The target was an NAD(P)-binding domain-containing protein from Pedobacter.

Its sequence: MQDLKIALIGATGKAGTYILKALLAQNFPVKALVRNPEKIKFNHSALTVTTGDVGDSDVVRGLINGCDVVISALGLGNPASEKTIFTQSTVNIITAMEWLGLKRYIALTGLNVDAPLDNKDEKTRLATQWMYDHFPVSTANRQKEYDILTESKLDWTLIRLPLIMQTDEQTPMGTGLINCTGDQINAASLAQFIIDQLKDLSFTKQAPFIWNS

The starting minibinder: SAAALYYAVLQISNELGKPGPELRKILREVLASLKRELAELERAGRPEDRAQIAEIRREIARVEEELRQ

Folding the sequences together gives this model.
Amino acid sequence: MQDLKIALIGATGKAGTYILKALLAQNFPVKALVRNPEKIKFNHSALTVTTGDVGDSDVVRGLINGCDVVISALGLGNPASEKTIFTQSTVNIITAMEWLGLKRYIALTGLNVDAPLDNKDEKTRLATQWMYDHFPVSTANRQKEYDILTESKLDWTLIRLPLIMQTDEQTPMGTGLINCTGDQINAASLAQFIIDQLKDLSFTKQAPFIWNS
Amino acid sequence: SAAALYYAVLQISNELGKPGPELRKILREVLASLKRELAELERAGRPEDRAQIAEIRREIARVEEELRQ
């Protein structure tokens, strides 16, 4: 059994399903927060399932208590969460982690989030504008999530993703801080990259893009 | 452009998971735009457009796969 106990948010989504599977296969103890526990259709001795909403500060503190690292694969979900869930969850997570003396936080977001070193290509910039035009509240909320993280004391890494492909295939990846040059990321490749980031601190306080080449 | 719409759809697809009725409507609009652009390029028949044509065909296939979920 690995020494690090993982608090996992978004465990039933496109990425979260693969992250959970990879963590358990590599013998990490996991506390998973889910809104609907019926979506987890298996038992595992290293898995504890907690039911609740990441917008509830007491739920988040209870999840993180006794854990060493927090991983969030939170999306809007289905049924969709509130459009401001990203800042609500991030404040709750930061507050709980700081109170508990924890530092390591790994989270996922989209290509639309801006960071200072960016030199995004035109299609990404236009797609981001389309998202602001059609999903203004959640798109802005994703950017505010990043802004809140940069002001925190956490050792955060916010991974920016193209389309997540639900496959167990692991293929070579690209990473970078400037632009995403691929259209997709295999969920199994993403899951392994996240596990590597538990001990590889090279992207601490950074927002890398990753993609399969 | 069709390429920008395609990338926007990829971003919101990650947020929502399986496409519901609203996302399906958006996906169909993107698909129609990609098909129109493909038809225009194929009609023009310029050798320099071959790479763009191949890319749009891949994008069409990806949107169709999302619609099948």
């Amino acid at each position: 059994m690995q020494d690090l106990k993982i608090a996992l948010i978004g465990a039933t989504g496109k990425a979260g399903t693969y992250i959970l599977k990879a963590l358990l296969a590599q013998n990490f103890p996991v506390k998973a927060l889910v809104r609907n526990p019926e979506k987890i259709k298996f038992n595992h001795s290293a898995l504890t399932v907690t039911t609740g909403d990441v917008g509830d500060s007491d739920v988040v503190r209870g999840l993180i208590n006794g854990c060493d690292v927090v991983i969030s694969a939170l999306g809007l979900g289905n049924p969709a969460s509130e459009k401001t869930i990203f800042t609500q969850s991030t404040v709750n997570i930061i507050t709980a982690m700081e109170w508990l003396g924890l530092k390591r936080y790994i989270a996922l977001t989209g290509l639309n989030v801006d960071a200072p070193l960016d030199n995004k290509d035109e299609k990404t910039r236009l797609a981001t504008q389309w998202m602001y035009d059609h999903f203004p509240v959640s798109t802005a909320n994703r950017q505010k999530e990043y802004d809140i993280l940069t002001e925190s004391k956490l050792d955060w890494t916010l991974i920016r993703l193209p389309l997540i492909m639900q496959t167990d295939e692991q293929t070579p990846m690209g990473t970078g801080l400037i632009n995403c040059t691929g259209d997709q990321i295999n969920a199994a490749s993403l899951a392994q990259f996240i596990i590597d980031q538990l001990k590889d601190l090279s992207f601490t306080k950074q927002a890398p893009f990753i993609w399969n080449s | 452009s069709a390429a920008a719409l395609y990338y926007a759809v990829l971003q919101i697809s990650n947020e929502l998971g399986k496409p519901g009725p609203e996302l399906r409507k958006i996906l169909r609009e993107v698909l129609a735009s990609l098909k129109r652009e493909l038809a225009e390029l194929e009609r023009a028949g310029r050798p320099e457009d071959r790479a763009q044509i191949a890319e749009i065909r891949r994008e069409i296939a990806r949107v169709e796969e999302e619609l099948r979920q």

Nothing was measured in a lab: a prediction model supplied every structure and judged each effect from the modelled interface.

The first step made two swaps in the binder, alanine 4 to glutamate in helix 1 and glutamate 55 to glutamine in helix 3. Predicted affinity stayed about level, so the starting design remained the parent, the best design so far. Glu4 rested against the target's Leu126, just as alanine had. Gln55 gained a hydrogen bond to the target's Asp183, while elsewhere the binder picked up one to the target's Lys14 and gave up one to Leu161.

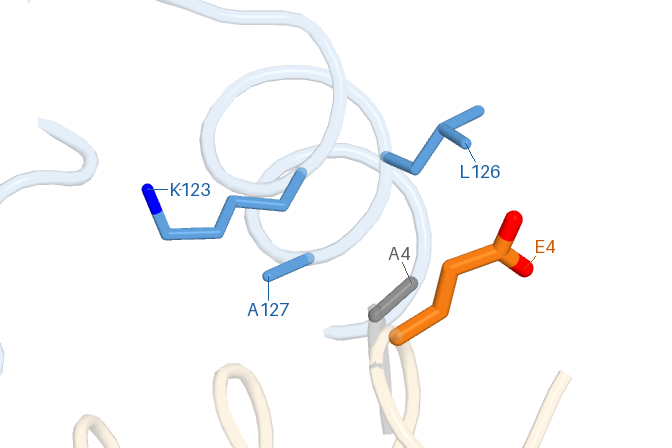
Alanine 4 to glutamate, with the old side chain in gray, the new one in orange, and the target's Lys123, Leu126 and Ala127 in blue. Throughout, dashed lines are the polar contacts of just the one model drawn; some don't hold up in repeat predictions, and the text doesn't count them.

Next came leucine 10 to methionine, in helix 1. Predicted affinity rose, and this design became the parent. Both side chains lay against the target's Leu163, but methionine is longer and unbranched, and may have settled more comfortably on that hydrophobic surface. The binder's Ser13 also gained a hydrogen bond to the target's Lys14.

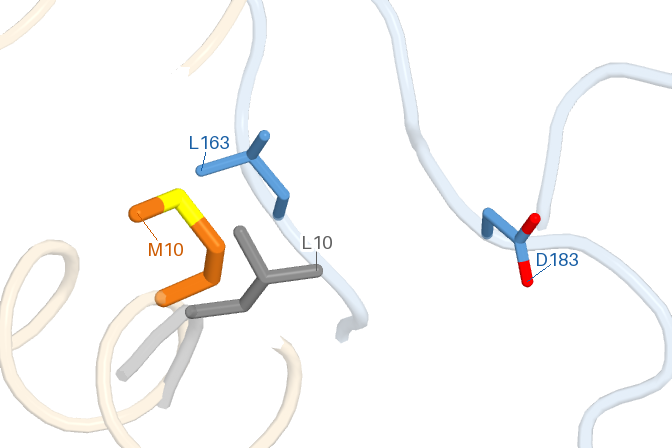
Leucine 10 to methionine, beside the target's Leu163 and Asp183.

Two swaps in helix 1 followed, tyrosine 7 to valine and asparagine 14 to isoleucine. The pair came out far behind in the prediction and was dropped. Valine no longer reached the target's Leu111 and Thr124. Isoleucine, having no amide, lost the hydrogen bonds that Asn14 had made to the target's backbone at Pro162 and Ile164. Either loss could have been costly, and the step did not separate them.

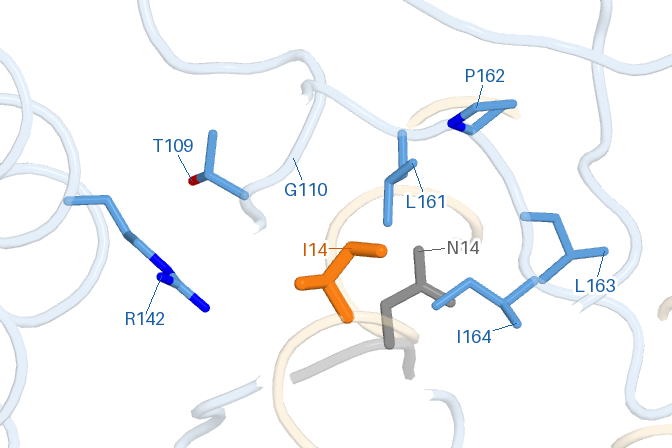
Asparagine 14 to isoleucine, with target residues including Pro162, Leu163 and Ile164.

In helix 3, swapping glutamate 66 to leucine made little difference to predicted affinity, and the parent stayed. Glu66 had formed a salt bridge with the target's Lys14, whereas leucine found no lasting partner. That bridge was apparently worth little, as often happens when water can solvate both charges.

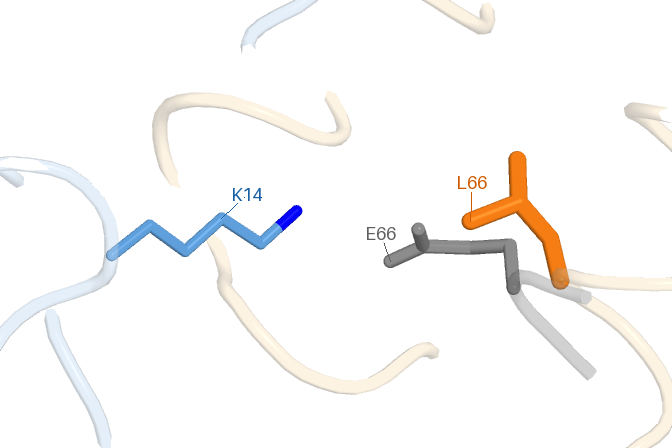
Glutamate 66 to leucine, shown with the target's Lys14.

Back in helix 1, the next step changed tyrosine 7 to phenylalanine. It came out about even with the parent in the prediction and was not kept. Both rings touched the target's Leu111, Lys123, Thr124 and Ala127. Since the two residues differ only by a hydroxyl, that group seemed to add little here.

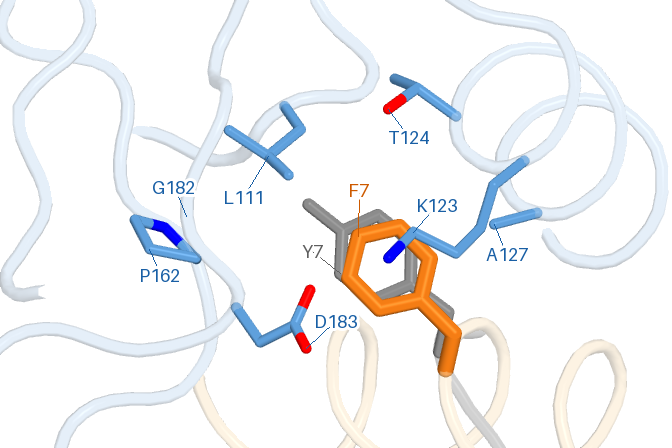
Tyrosine 7 to phenylalanine, among the target's Leu111, Lys123, Thr124 and Ala127.

At the end of helix 1, the swap was glutamate 15 to valine. Predicted affinity fell, so glutamate stayed. Valine preserved the packing against the target's Leu76 and Phe86 and a backbone hydrogen bond with Leu76, but lost the salt bridge to Arg142 and the backbone bond with Gly77. Hydrophobic contact alone probably could not replace those polar links.

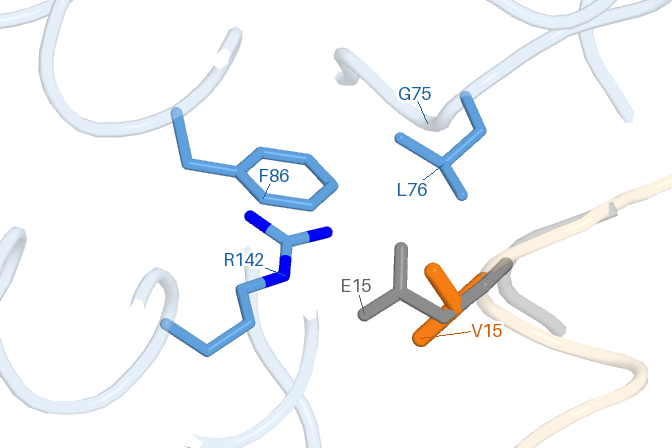
Glutamate 15 to valine, near the target's Gly75, Leu76, Phe86 and Arg142.

Then alanine 8 to phenylalanine was combined with glutamate 15 to threonine, both in helix 1. Predicted affinity fell steeply, and neither swap was kept. The model could not place this binder reliably, so there were no new contacts to read. In the parent, Ala8 sat against the target's Ala127 and Trp130. A ring might have crowded that spot, and threonine lacked the charge to pair with the target's Arg142, but both explanations were conjecture.

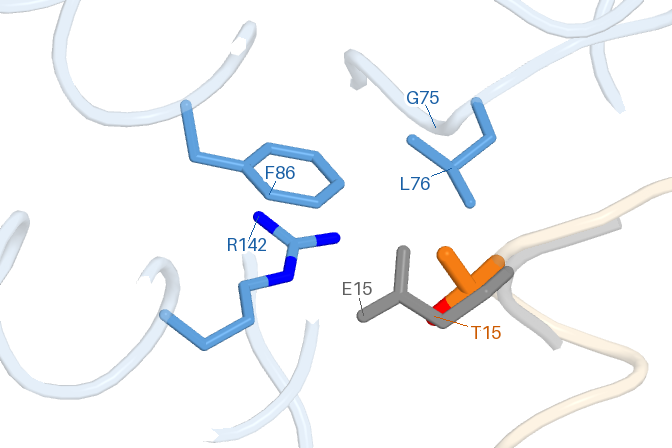
Glutamate 15 to threonine, shown with the target's Leu76, Phe86 and Arg142.

The following step took tyrosine 7 to glutamine. This design came out ahead in the prediction and became the parent. Glutamine kept the ring's contacts with the target's Leu111, Lys123, Thr124 and Ala127, and added a hydrogen bond to Thr124. Together with the phenylalanine result, this suggested that the site needed no aromatic ring and rewarded a well-placed polar tip.

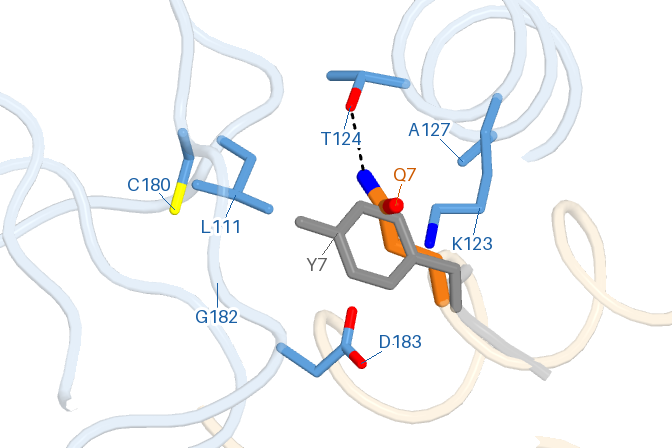
Tyrosine 7 to glutamine, with target residues including Leu111, Lys123, Thr124 and Ala127.

With glutamate 55 to aspartate, in helix 3, predicted affinity hardly moved, and the parent was retained. Glu55 had sat near the target's Asp183, one negative charge beside another, and the shorter aspartate drew back from it. Relieving that encounter brought no clear benefit, so the repulsion was probably mild.

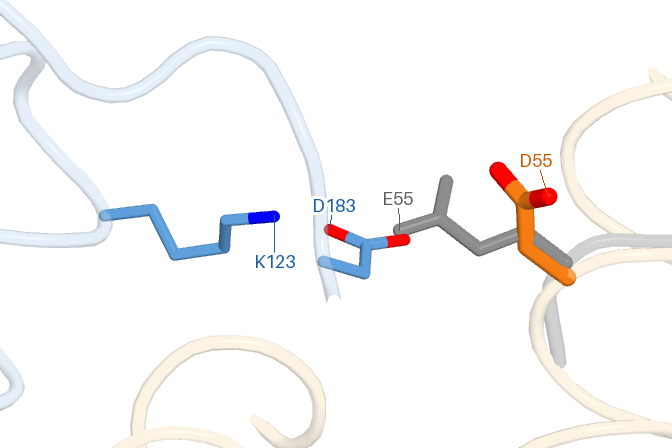
Glutamate 55 to aspartate, shown with the target's Lys123 and Asp183.

Near the start of helix 1, alanine 3 to leucine came out behind in the prediction and was set aside. Either residue only grazed the target's Lys123, so the local contacts did not explain the result. Farther away, the binder's Val9 lost touch with the target's Trp130, and Asn14 with the target's Leu163, hinting at a shift in how the helix sat.

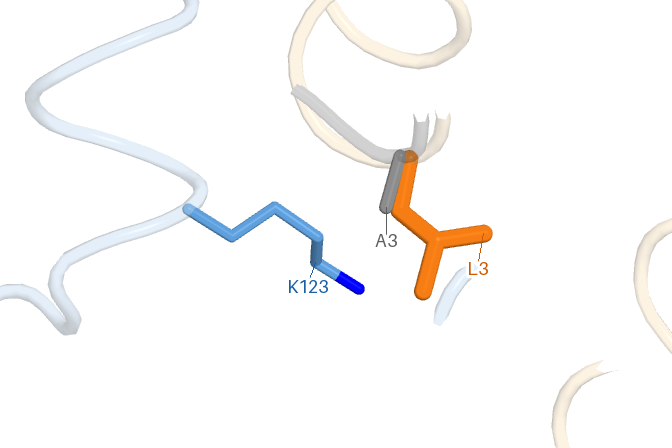
Alanine 3 to leucine, next to the target's Lys123.

Another step in helix 1 changed methionine 10 to valine. Predicted affinity fell, and methionine stayed. Valine still met the target's Leu163, but again the binder's Val9 and Asn14 lost their packing against the target's Trp130 and Leu163, respectively. With both leucine and valine behind methionine, reach and flexibility seemed to count here beyond simple hydrophobicity.

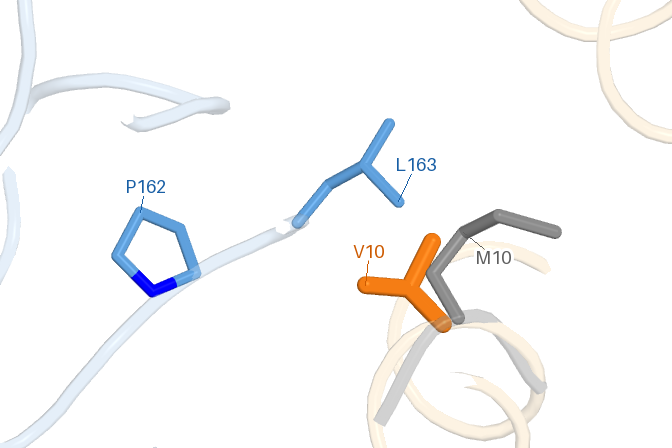
Methionine 10 to valine, beside the target's Pro162 and Leu163.

Alanine 8 to asparagine, in helix 1, was then paired with glutamate 55 to arginine, in helix 3. The prediction put this design behind the parent, and it was dropped. Asn8 added a hydrogen bond to the target's Ala127 backbone and touched Met131, yet its binder neighbours Gln7, Val9 and Gln11 each lost a contact with that same target helix. Arg55 formed no lasting bridge to the target's Asp183. Crowding at position 8 was a plausible cause, though neither swap was tested alone.

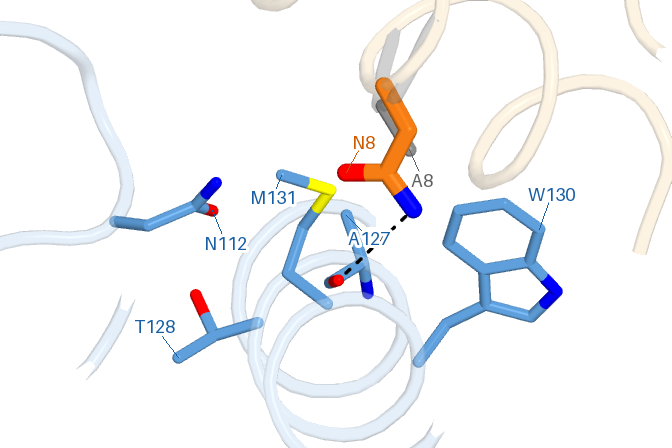
Alanine 8 to asparagine, with target residues including Ala127, Trp130 and Met131.

Swapping arginine 58 to lysine, in helix 3, left predicted affinity essentially unchanged, and the parent stood. Neither side chain held a consistent contact with the target, and the positive charge was conserved, so there was presumably little for the interface to respond to.

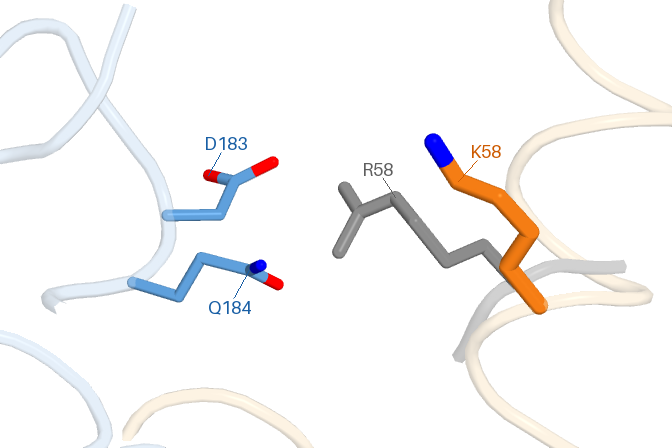
Arginine 58 to lysine, shown with the target's Asp183 and Gln184.

The next swap was glutamate 15 to aspartate, at the end of helix 1. The prediction was roughly a tie, so glutamate remained. Aspartate no longer reached the target's Phe86, but kept the salt bridge with Arg142 and the backbone-to-backbone hydrogen bonds with Leu76 and Gly77. Valine had kept the Phe86 contact and still fallen behind, so the charge and backbone pairing looked more important than that packing.

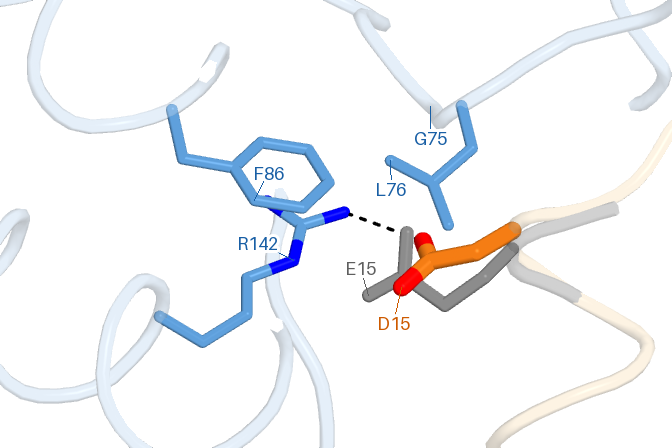
Glutamate 15 to aspartate, near the target's Gly75, Leu76, Phe86 and Arg142.

Valine 9 to alanine, in helix 1, arrived together with isoleucine 26 to histidine, in helix 2. Predicted affinity rose, and both passed into the new parent. Ala9 gave up valine's contact with the target's Trp130. Where Ile26 had touched only that tryptophan, His26 also reached the target's His134 and Phe135. The binder's Glu22 now met Phe135 too, and its loop residues Leu16 and Gly17 made backbone hydrogen bonds to the target's Lys14 and Gly77. Histidine's ring may have suited this aromatic patch, but the gain belonged to the pair.

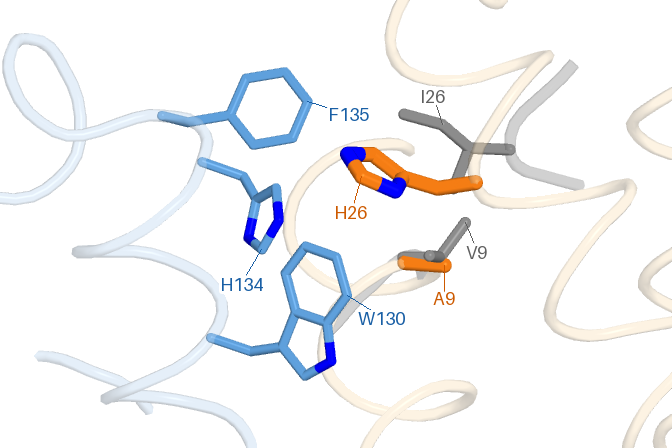
Isoleucine 26 to histidine and valine 9 to alanine, with the target's Trp130, His134 and Phe135.

In helix 1, alanine 8 to glycine came out ahead in the prediction and was carried forward. Alanine had pressed against the target's Ala127 and Trp130, while glycine only brushed those residues and Met131. Meanwhile the binder's Ala9 reached the target's Trp130, and Leu23 reached the target's Phe135. Glycine usually costs a helix some stability, but removing the methyl group may have let the two surfaces settle closer.

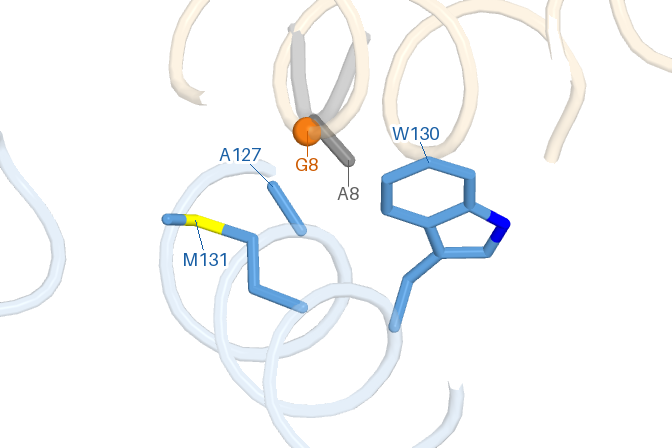
Alanine 8 to glycine, facing the target's Ala127, Trp130 and Met131.

At the same position came glycine 8 to tryptophan. Predicted affinity fell sharply, and glycine stayed. The indole lay against the target's Ala127, Trp130, Met131 and His134, and the new residue hydrogen-bonded to the Trp130 backbone. However, contacts around it rearranged, with the binder's Gln7, Ala9 and Ser13 losing links to the target's Lys123, Trp130 and Lys14, respectively. The bulky ring probably made its own contacts at the expense of the whole helix's fit.

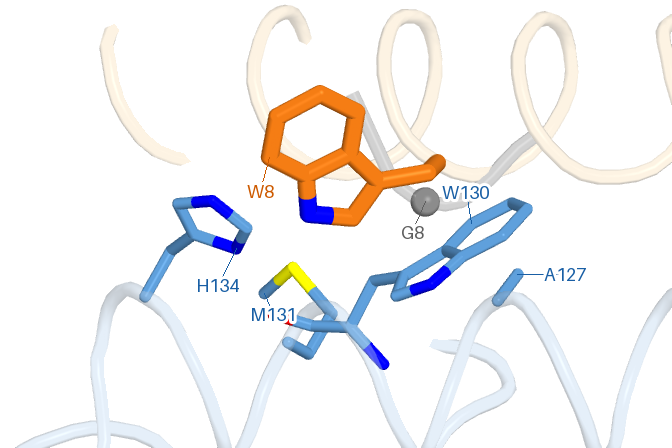
Glycine 8 to tryptophan, with the target's Ala127, Trp130, Met131 and His134.

The best design overall therefore carried five swaps: tyrosine 7 to glutamine, alanine 8 to glycine, valine 9 to alanine, leucine 10 to methionine and isoleucine 26 to histidine. It came out far ahead of the start in the prediction, with a confidently modelled interface.

Its sequence: SAAALYQGAMQISNELGKPGPELRKHLREVLASLKRELAELERAGRPEDRAQIAEIRREIARVEEELRQ

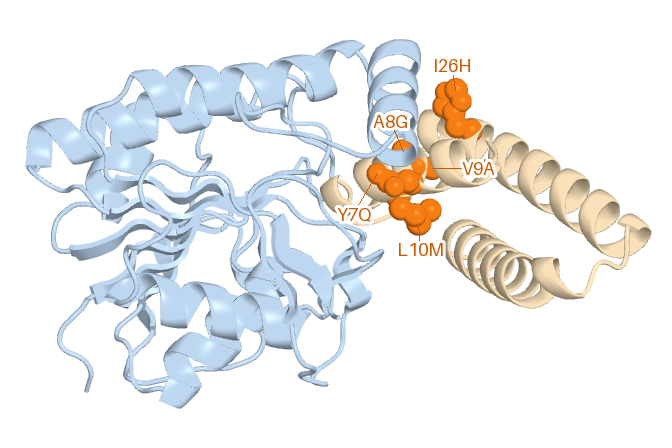
The whole final complex, with the target in pale blue, the binder in pale orange, and the side chains that differ from the start as orange spheres.

So what did this target want from a binder? The predictions favored a closely seated helix 1, with glutamine at position 7 to hydrogen-bond to the target's Thr124, glycine at 8 to leave room for the target's Ala127 and Trp130, and a flexible methionine at 10 against the target's Leu163. At 15 they favored an acid, either glutamate or aspartate, facing the target's Arg142. The amides of the binder's Gln11 and Asn14 bonded to the target's backbone, although Gln11 was never varied and Asn14 never alone. From helix 2, histidine at 26, favored together with alanine at 9, covered the target's Trp130, His134 and Phe135.

The swaps in helix 3 offered no predicted gain, whether they removed a salt bridge or eased a repulsion. What the predictions argued against was leucine at binder position 3, a short branched side chain at 10, loss of the acid at 15, branched hydrophobic residues at 7 and 14 together and, most clearly, bulk at position 8.